# Reading a nanobody interface, mutation by mutation

The target was a putative LytTR family DNA-binding protein from Flavihumibacter petaseus NBRC 106054, possibly a single domain of it.

Target sequence: MTVNRLIYFWVDRELIGVDPAHIIVLQADKAYTIVHLISNTSFQANGTLNTVLNKLPPDVFIRVHRSFAVALPYILKVNKKFVTMGKTDIAVGAQYYPDLVSKLAIIV

The binder was a nanobody, numbered here sequentially along its chain rather than by an antibody scheme.

Starting sequence: QVQLQESGGGLVQPGGSLRLSCAASGSISDYLAMGWYRQPPGKQREWVATIFATGIIFYADSVKGRFAISRDNAKNTVYLQMNDLKPEDTAVYYCNANDLFDSSWGQGTQVTVSS

The site on the target combined nonpolar side chains, including I24, I38, Y74, L76 and M85, with polar groups around S39, N40, K87 and T88. All structures and mutation effects described here were computed, not measured. Each candidate was made from the best design so far, the parent sequence, and compared with it.

## 1. A53F

The binder's A53, in CDR2, rested against target L76. Phenylalanine there was predicted to impair binding severely, and no reliable complex emerged. A ring may have been too much to fit where a methyl group had sat, and alanine stayed.

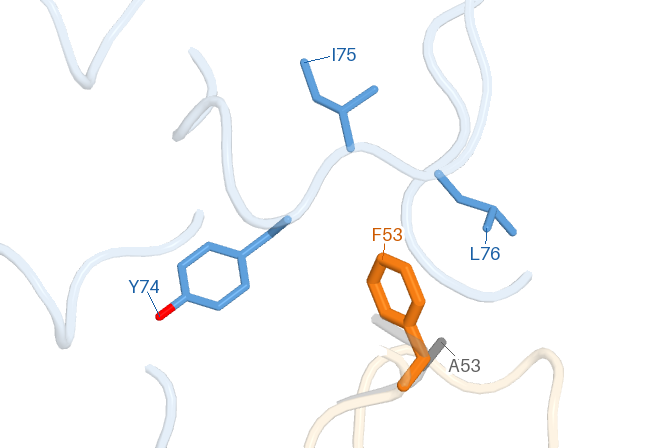
A53F is shown near target Y74, I75 and L76, with the old side chain gray, the new one orange and target residues blue. Each close-up shows one of several predicted models, with close polar atoms joined by dashes; the discussion ignores those that don't recur across predictions.

## 2. F52Y

F52, also in CDR2, lay against target I24, I38 and Y74. The tyrosine candidate ranked far worse, with no dependable binding pose. Tyrosine adds only a hydroxyl, which suggests that this nonpolar patch lacked either room or a hydrogen-bond partner for it.

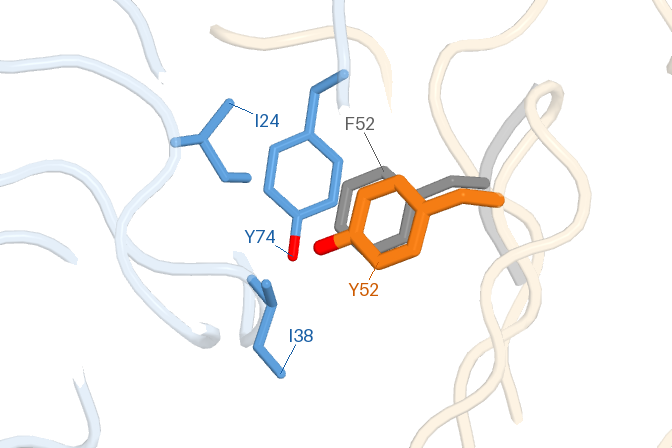
F52Y is shown with target I24, I38 and Y74.

## 3. F101L

In CDR3, F101 contacted target H36 and F68. Leucine came out behind in the prediction. It made no lasting contact with the target, although binder D99 gained a backbone hydrogen bond to target T88. The smaller side chain probably could not replace the ring's reach and flat surface.

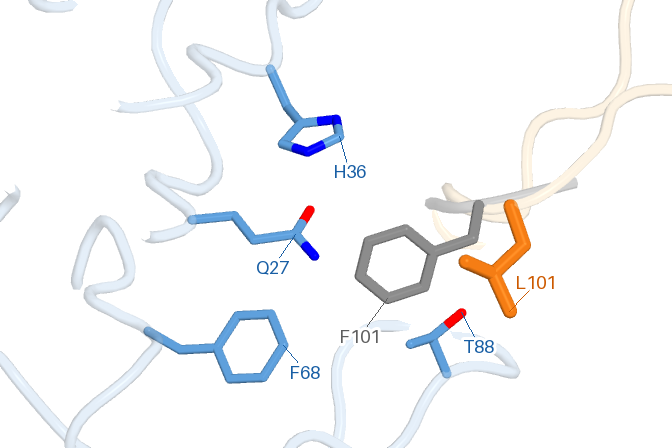
F101L is shown with target Q27, H36, F68 and T88.

## 4. I56T + L100K + F101W

Binder I56 touched target P73 and Y74, L100 touched V25 and I90, and F101 touched H36 and F68. The combination brought a large predicted loss, and the nanobody could not be placed with confidence. Polar or charged groups at two nonpolar contacts were plausible causes, as was the larger ring, but their effects could not be separated.

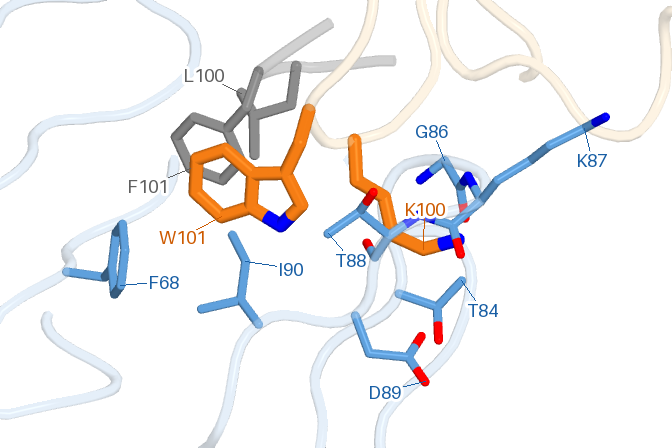
L100K and F101W are overlaid on the parent's pose near target F68, K87, T88 and I90.

## 5. L32M

L32, in CDR1, sat against target I24 and M85. Methionine was predicted to improve binding, and this candidate became the parent sequence. M32 touched the same residues, so the gain did not come from new partners. Its longer, unbranched side chain may have followed the nonpolar surface more closely.

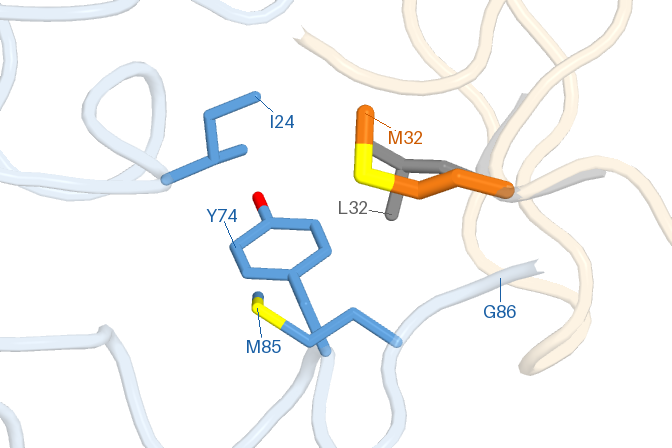
L32M is shown with target I24, Y74, M85 and G86.

## 6. M32L + A53G + F58N

Binder M32 contacted target I24 and M85, A53 contacted L76, and F58 covered A21, H22, I38 and Y74. This candidate ranked far worse and had no convincing pose. It undid the methionine gain while removing a methyl group and an aromatic ring, so lost nonpolar packing was a likely explanation.

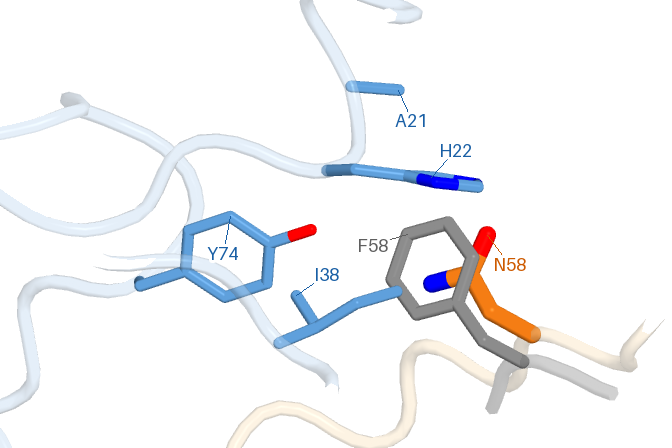
F58N is shown with target A21, H22, I38 and Y74.

## 7. D30W + M32Y + I56M

Binder D30 lay against target K87, their backbones joined by a hydrogen bond. M32 met I24 and M85, and I56 met P73 and Y74. Together the mutations came out far behind in the prediction, leaving the pose uncertain. Two added rings may have crowded CDR1, though the change at 56 could also have contributed.

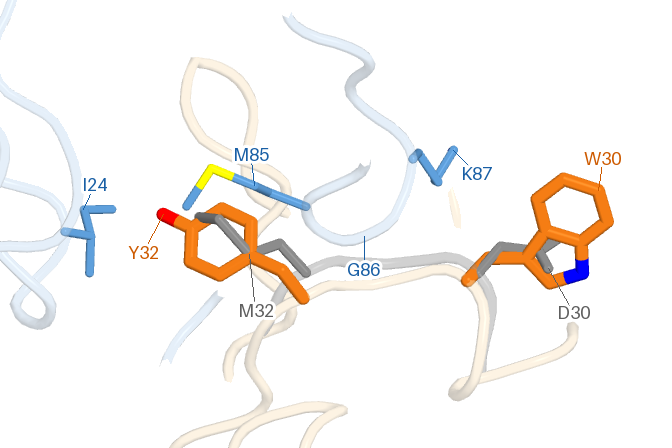
M32Y and D30W are shown with target I24, M85, G86 and K87.

## 8. T54V + F58H + N98Q

Binder T54 touched target Y74 and L76, F58 touched A21, H22, I38 and Y74, and N98 hydrogen-bonded to N40. The result was a predicted gain, and all three mutations entered the parent sequence.

V54 kept the same partners with a methyl in place of a hydroxyl. H58 stayed against A21 and I38 and hydrogen-bonded to Y74, while Q98 packed against N40 without the earlier bond. Binder L100 and F101 also shifted their contacts. A greasier 54 and a ring capable of hydrogen bonding at 58 both made chemical sense, but neither was tested alone.

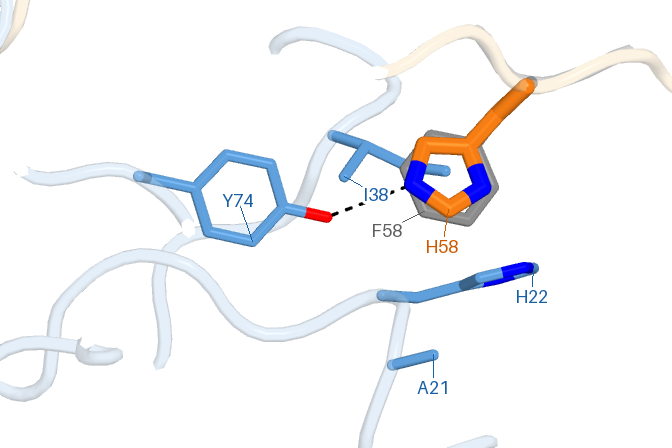
F58H is shown with target A21, H22, I38 and Y74.

## 9. D30S

D30 packed against target K87 and shared a backbone hydrogen bond with it. Serine left predicted binding essentially unchanged, so the parent sequence was retained. S30 lost the packing but kept the bond, and binder Y31 gained a hydrogen bond to K87. The negative charge seemed dispensable, as might be expected when the bond belongs to the backbone.

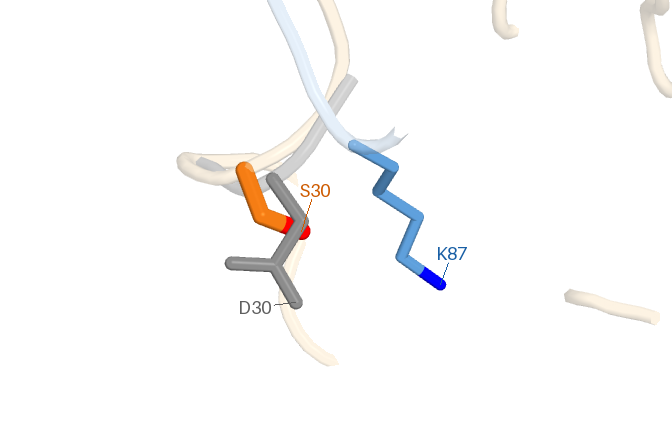
D30S is shown beside target K87.

## 10. D30R + M32F + S103K

Binder D30 contacted target K87, M32 contacted I24 and M85, and S103 in CDR3 hydrogen-bonded to N40. These mutations were predicted to impair binding greatly. Yet R30 kept the K87 contacts, F32 added Y74, and K103 bonded to the N40 backbone, while binder F101 lost target Q27. The contacts did not explain so large a drop; charge repulsion near K87 or crowding at 32 might have contributed.

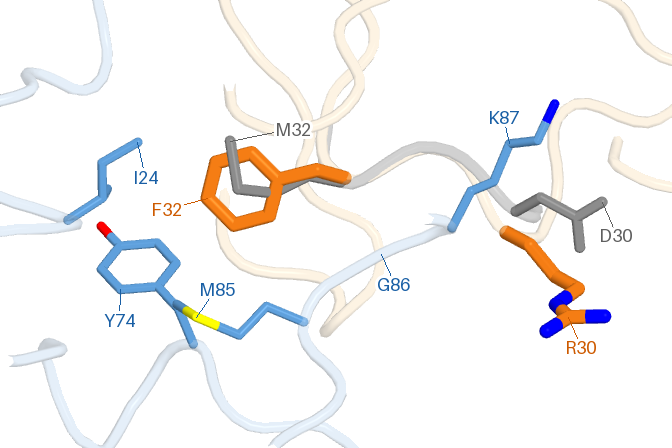
M32F and D30R are shown with target I24, Y74, M85, G86 and K87.

## 11. M32L + I56Q + Q98N

Binder M32 rested on target I24 and M85, I56 on P73 and Y74, and Q98 on N40. The candidate fell far behind in the prediction. L32 kept its partners and N98 hydrogen-bonded to N40, but Q56 lost P73, and binder T50 lost its bond to the target I38 backbone. Leucine had already ranked below methionine, and a polar 56 may have deepened the loss.

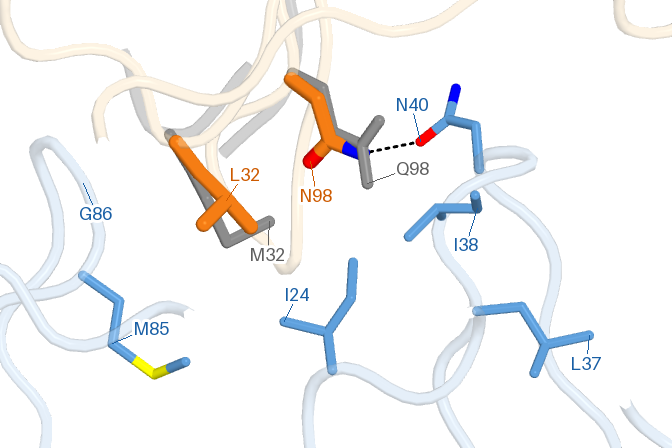
M32L and Q98N are shown with target I24, L37, I38, N40 and M85.

## 12. D30E + Y31G + N96L

Binder D30 and Y31 both leaned on target K87, whereas N96 only grazed N40. A large predicted loss followed, with no trustworthy pose. Glycine removed the ring beside K87 and may have loosened CDR1, but the other mutations could not be ruled out.

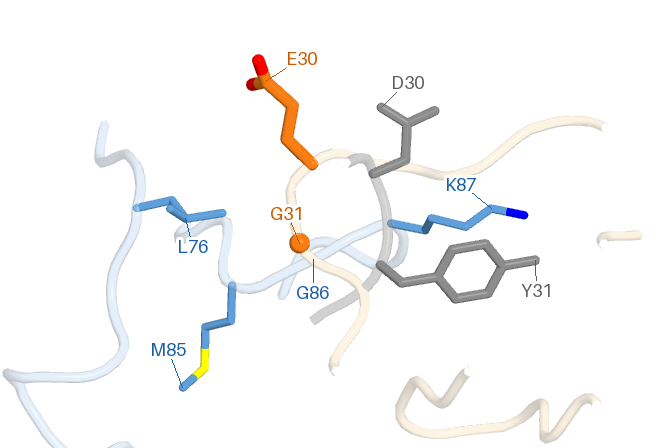
D30E and Y31G are overlaid on the parent's pose near target L76, M85, G86 and K87.

## 13. F52M

F52 still occupied the patch formed by target I24, I38 and Y74. With methionine the candidate ranked far better and became the parent sequence.

M52 kept the same partners. Elsewhere, binder Y37 and Q98 gained hydrogen bonds to the target backbone at N40 and L37, respectively, and W47 reached target H22, while L100 lost T88 and F101 lost H36. A flexible nonpolar chain may have let the surfaces settle together better than a rigid ring did, which would also fit the tyrosine result.

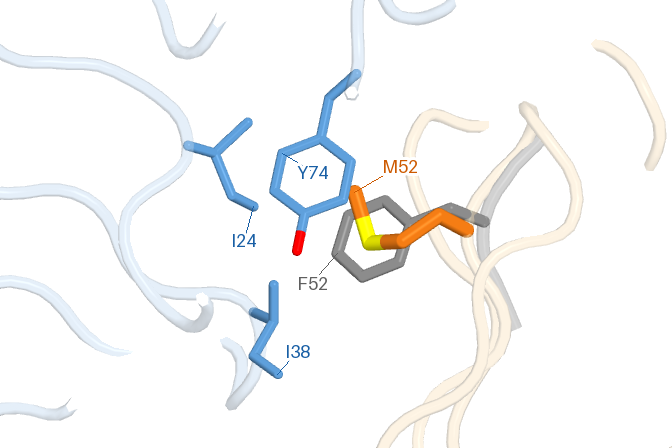
F52M is shown with target I24, I38 and Y74.

## 14. T50Y

T50, in CDR2, packed against target I38 and hydrogen-bonded to its backbone. Tyrosine was predicted to impair binding sharply. Y50 touched I38 and S39 but lost the bond, and the binder's framework lost packing too: W47 against I38 and S39, and Y37 against N40. The large ring probably displaced these neighbors from the target.

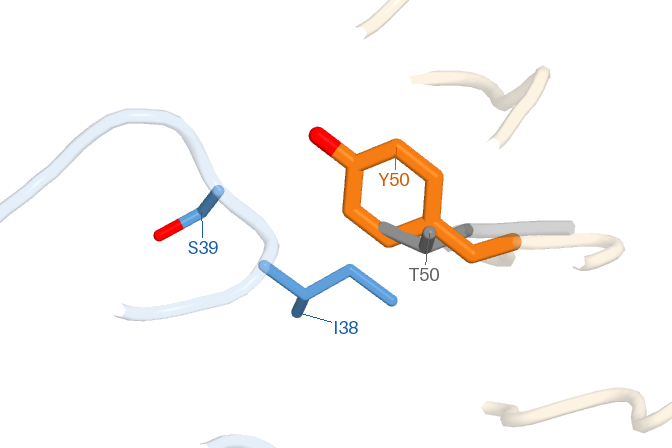
T50Y is shown with target I38 and S39.

## 15. Y31F + I56G + D99S

Binder Y31 touched target K87, and I56 touched P73 and Y74. D99 hydrogen-bonded to the backbone of K87 and T88 and to the T88 side chain. The candidate ranked far worse, and its placement was unresolved. Shortening D99 may have disrupted that polar network, while glycine removed the side chain at 56 entirely.

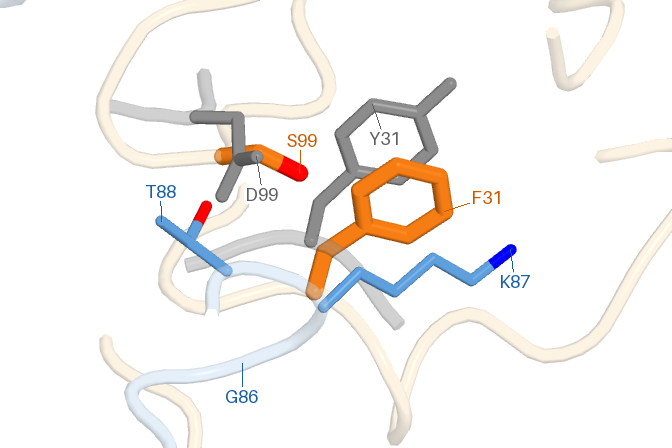
D99S and Y31F are shown with target G86, K87 and T88.

## 16. I56G

Here I56, which lay against target P73 and Y74, was changed alone. Glycine produced a large predicted loss. G56 had no stable target contact, and binder Q98 lost its bond to the target N40 backbone as CDR3 contacts rearranged. Isoleucine's packing therefore appeared important. This mutation alone could have accounted for the previous outcome, leaving Y31F and D99S unjudged.

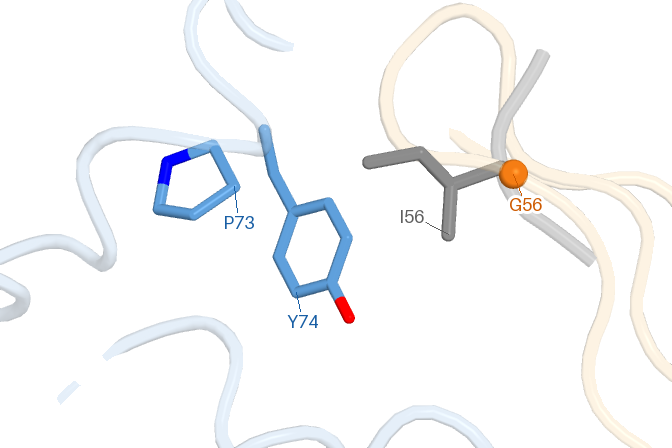
I56G is shown with target P73 and Y74.

## 17. I56L + H58Y + Q98T

Binder I56 contacted target P73 and Y74. H58 touched A21, H22 and I38 and hydrogen-bonded to Y74, and Q98 bonded to the backbone of L37 and N40. This set came out well behind in the prediction, by a large margin. L56 lost P73, Y58 lost A21 but kept the Y74 bond, and T98 bonded to N40 without reaching L37. Chemically similar replacements may have lacked the necessary shape or length, though none was isolated.

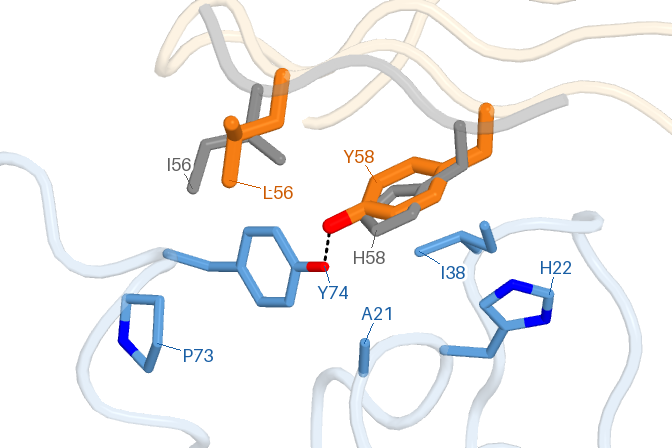
H58Y and I56L are shown with target A21, H22, I38, P73 and Y74.

## 18. A53W

A53 still rested against target L76. The tryptophan candidate ranked far worse and was set aside. W53 did touch L76, and binder L100 gained target T88, so the contacts offered no clear cause. Together with the phenylalanine result, the loss suggested that large rings fitted poorly here.

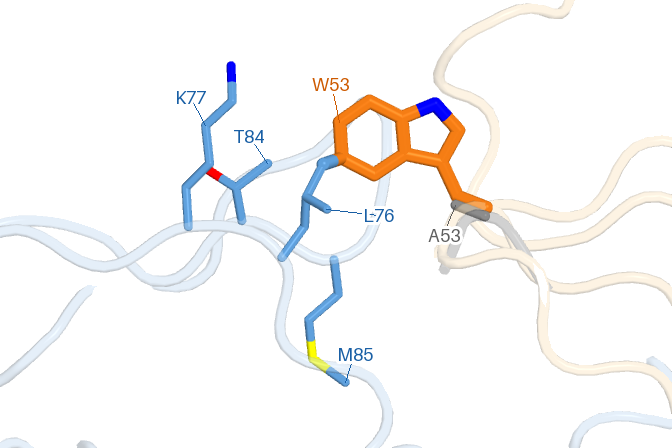
A53W is shown with target L76, K77, T84 and M85.

## The resulting design

The best design was candidate 13, carrying L32M + F52M + T54V + F58H + N98Q. It ranked far better than the starting nanobody, and its interface was predicted with confidence.

Final sequence: QVQLQESGGGLVQPGGSLRLSCAASGSISDYMAMGWYRQPPGKQREWVATIMAVGIIHYADSVKGRFAISRDNAKNTVYLQMNDLKPEDTAVYYCNAQDLFDSSWGQGTQVTVSS

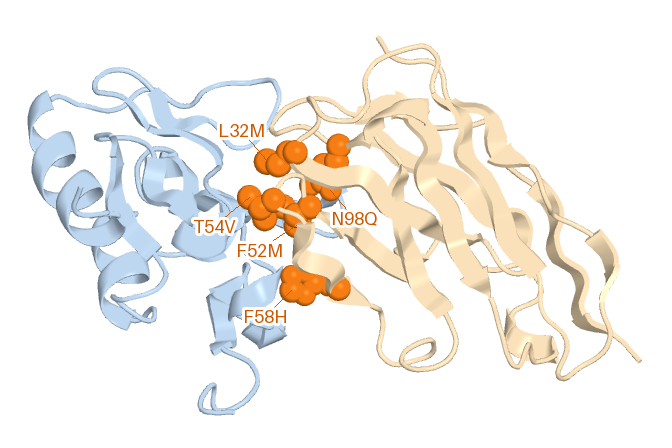
The final complex is shown with the target pale blue, the binder pale orange and side chains that differ from the start as orange spheres.

## What this target wants from a binder

The predictions favored flexible nonpolar side chains over target I24, I38, Y74 and M85. Methionine at binder positions 52 and 32 gave the clearest gains, each without new partners of its own. Around them, the favored residues were a small alanine at 53 against target L76, isoleucine at 56 against P73 and Y74, and phenylalanine at 101 against F68. V54, H58 and Q98 were favored as a group.

The modelled polar contacts relied heavily on the target's backbone: binder T50, Y37 and Q98 bonded along target L37 to N40, and D30 and D99 at K87 and T88. Position 50 suited a compact hydrogen-bonding residue, whereas 30 tolerated serine.

The predictions argued against large rings at 50 and 53, tyrosine at 52, glycine at 56 and leucine at 101. Overall, they favored a close fit to the existing contacts over added bulk.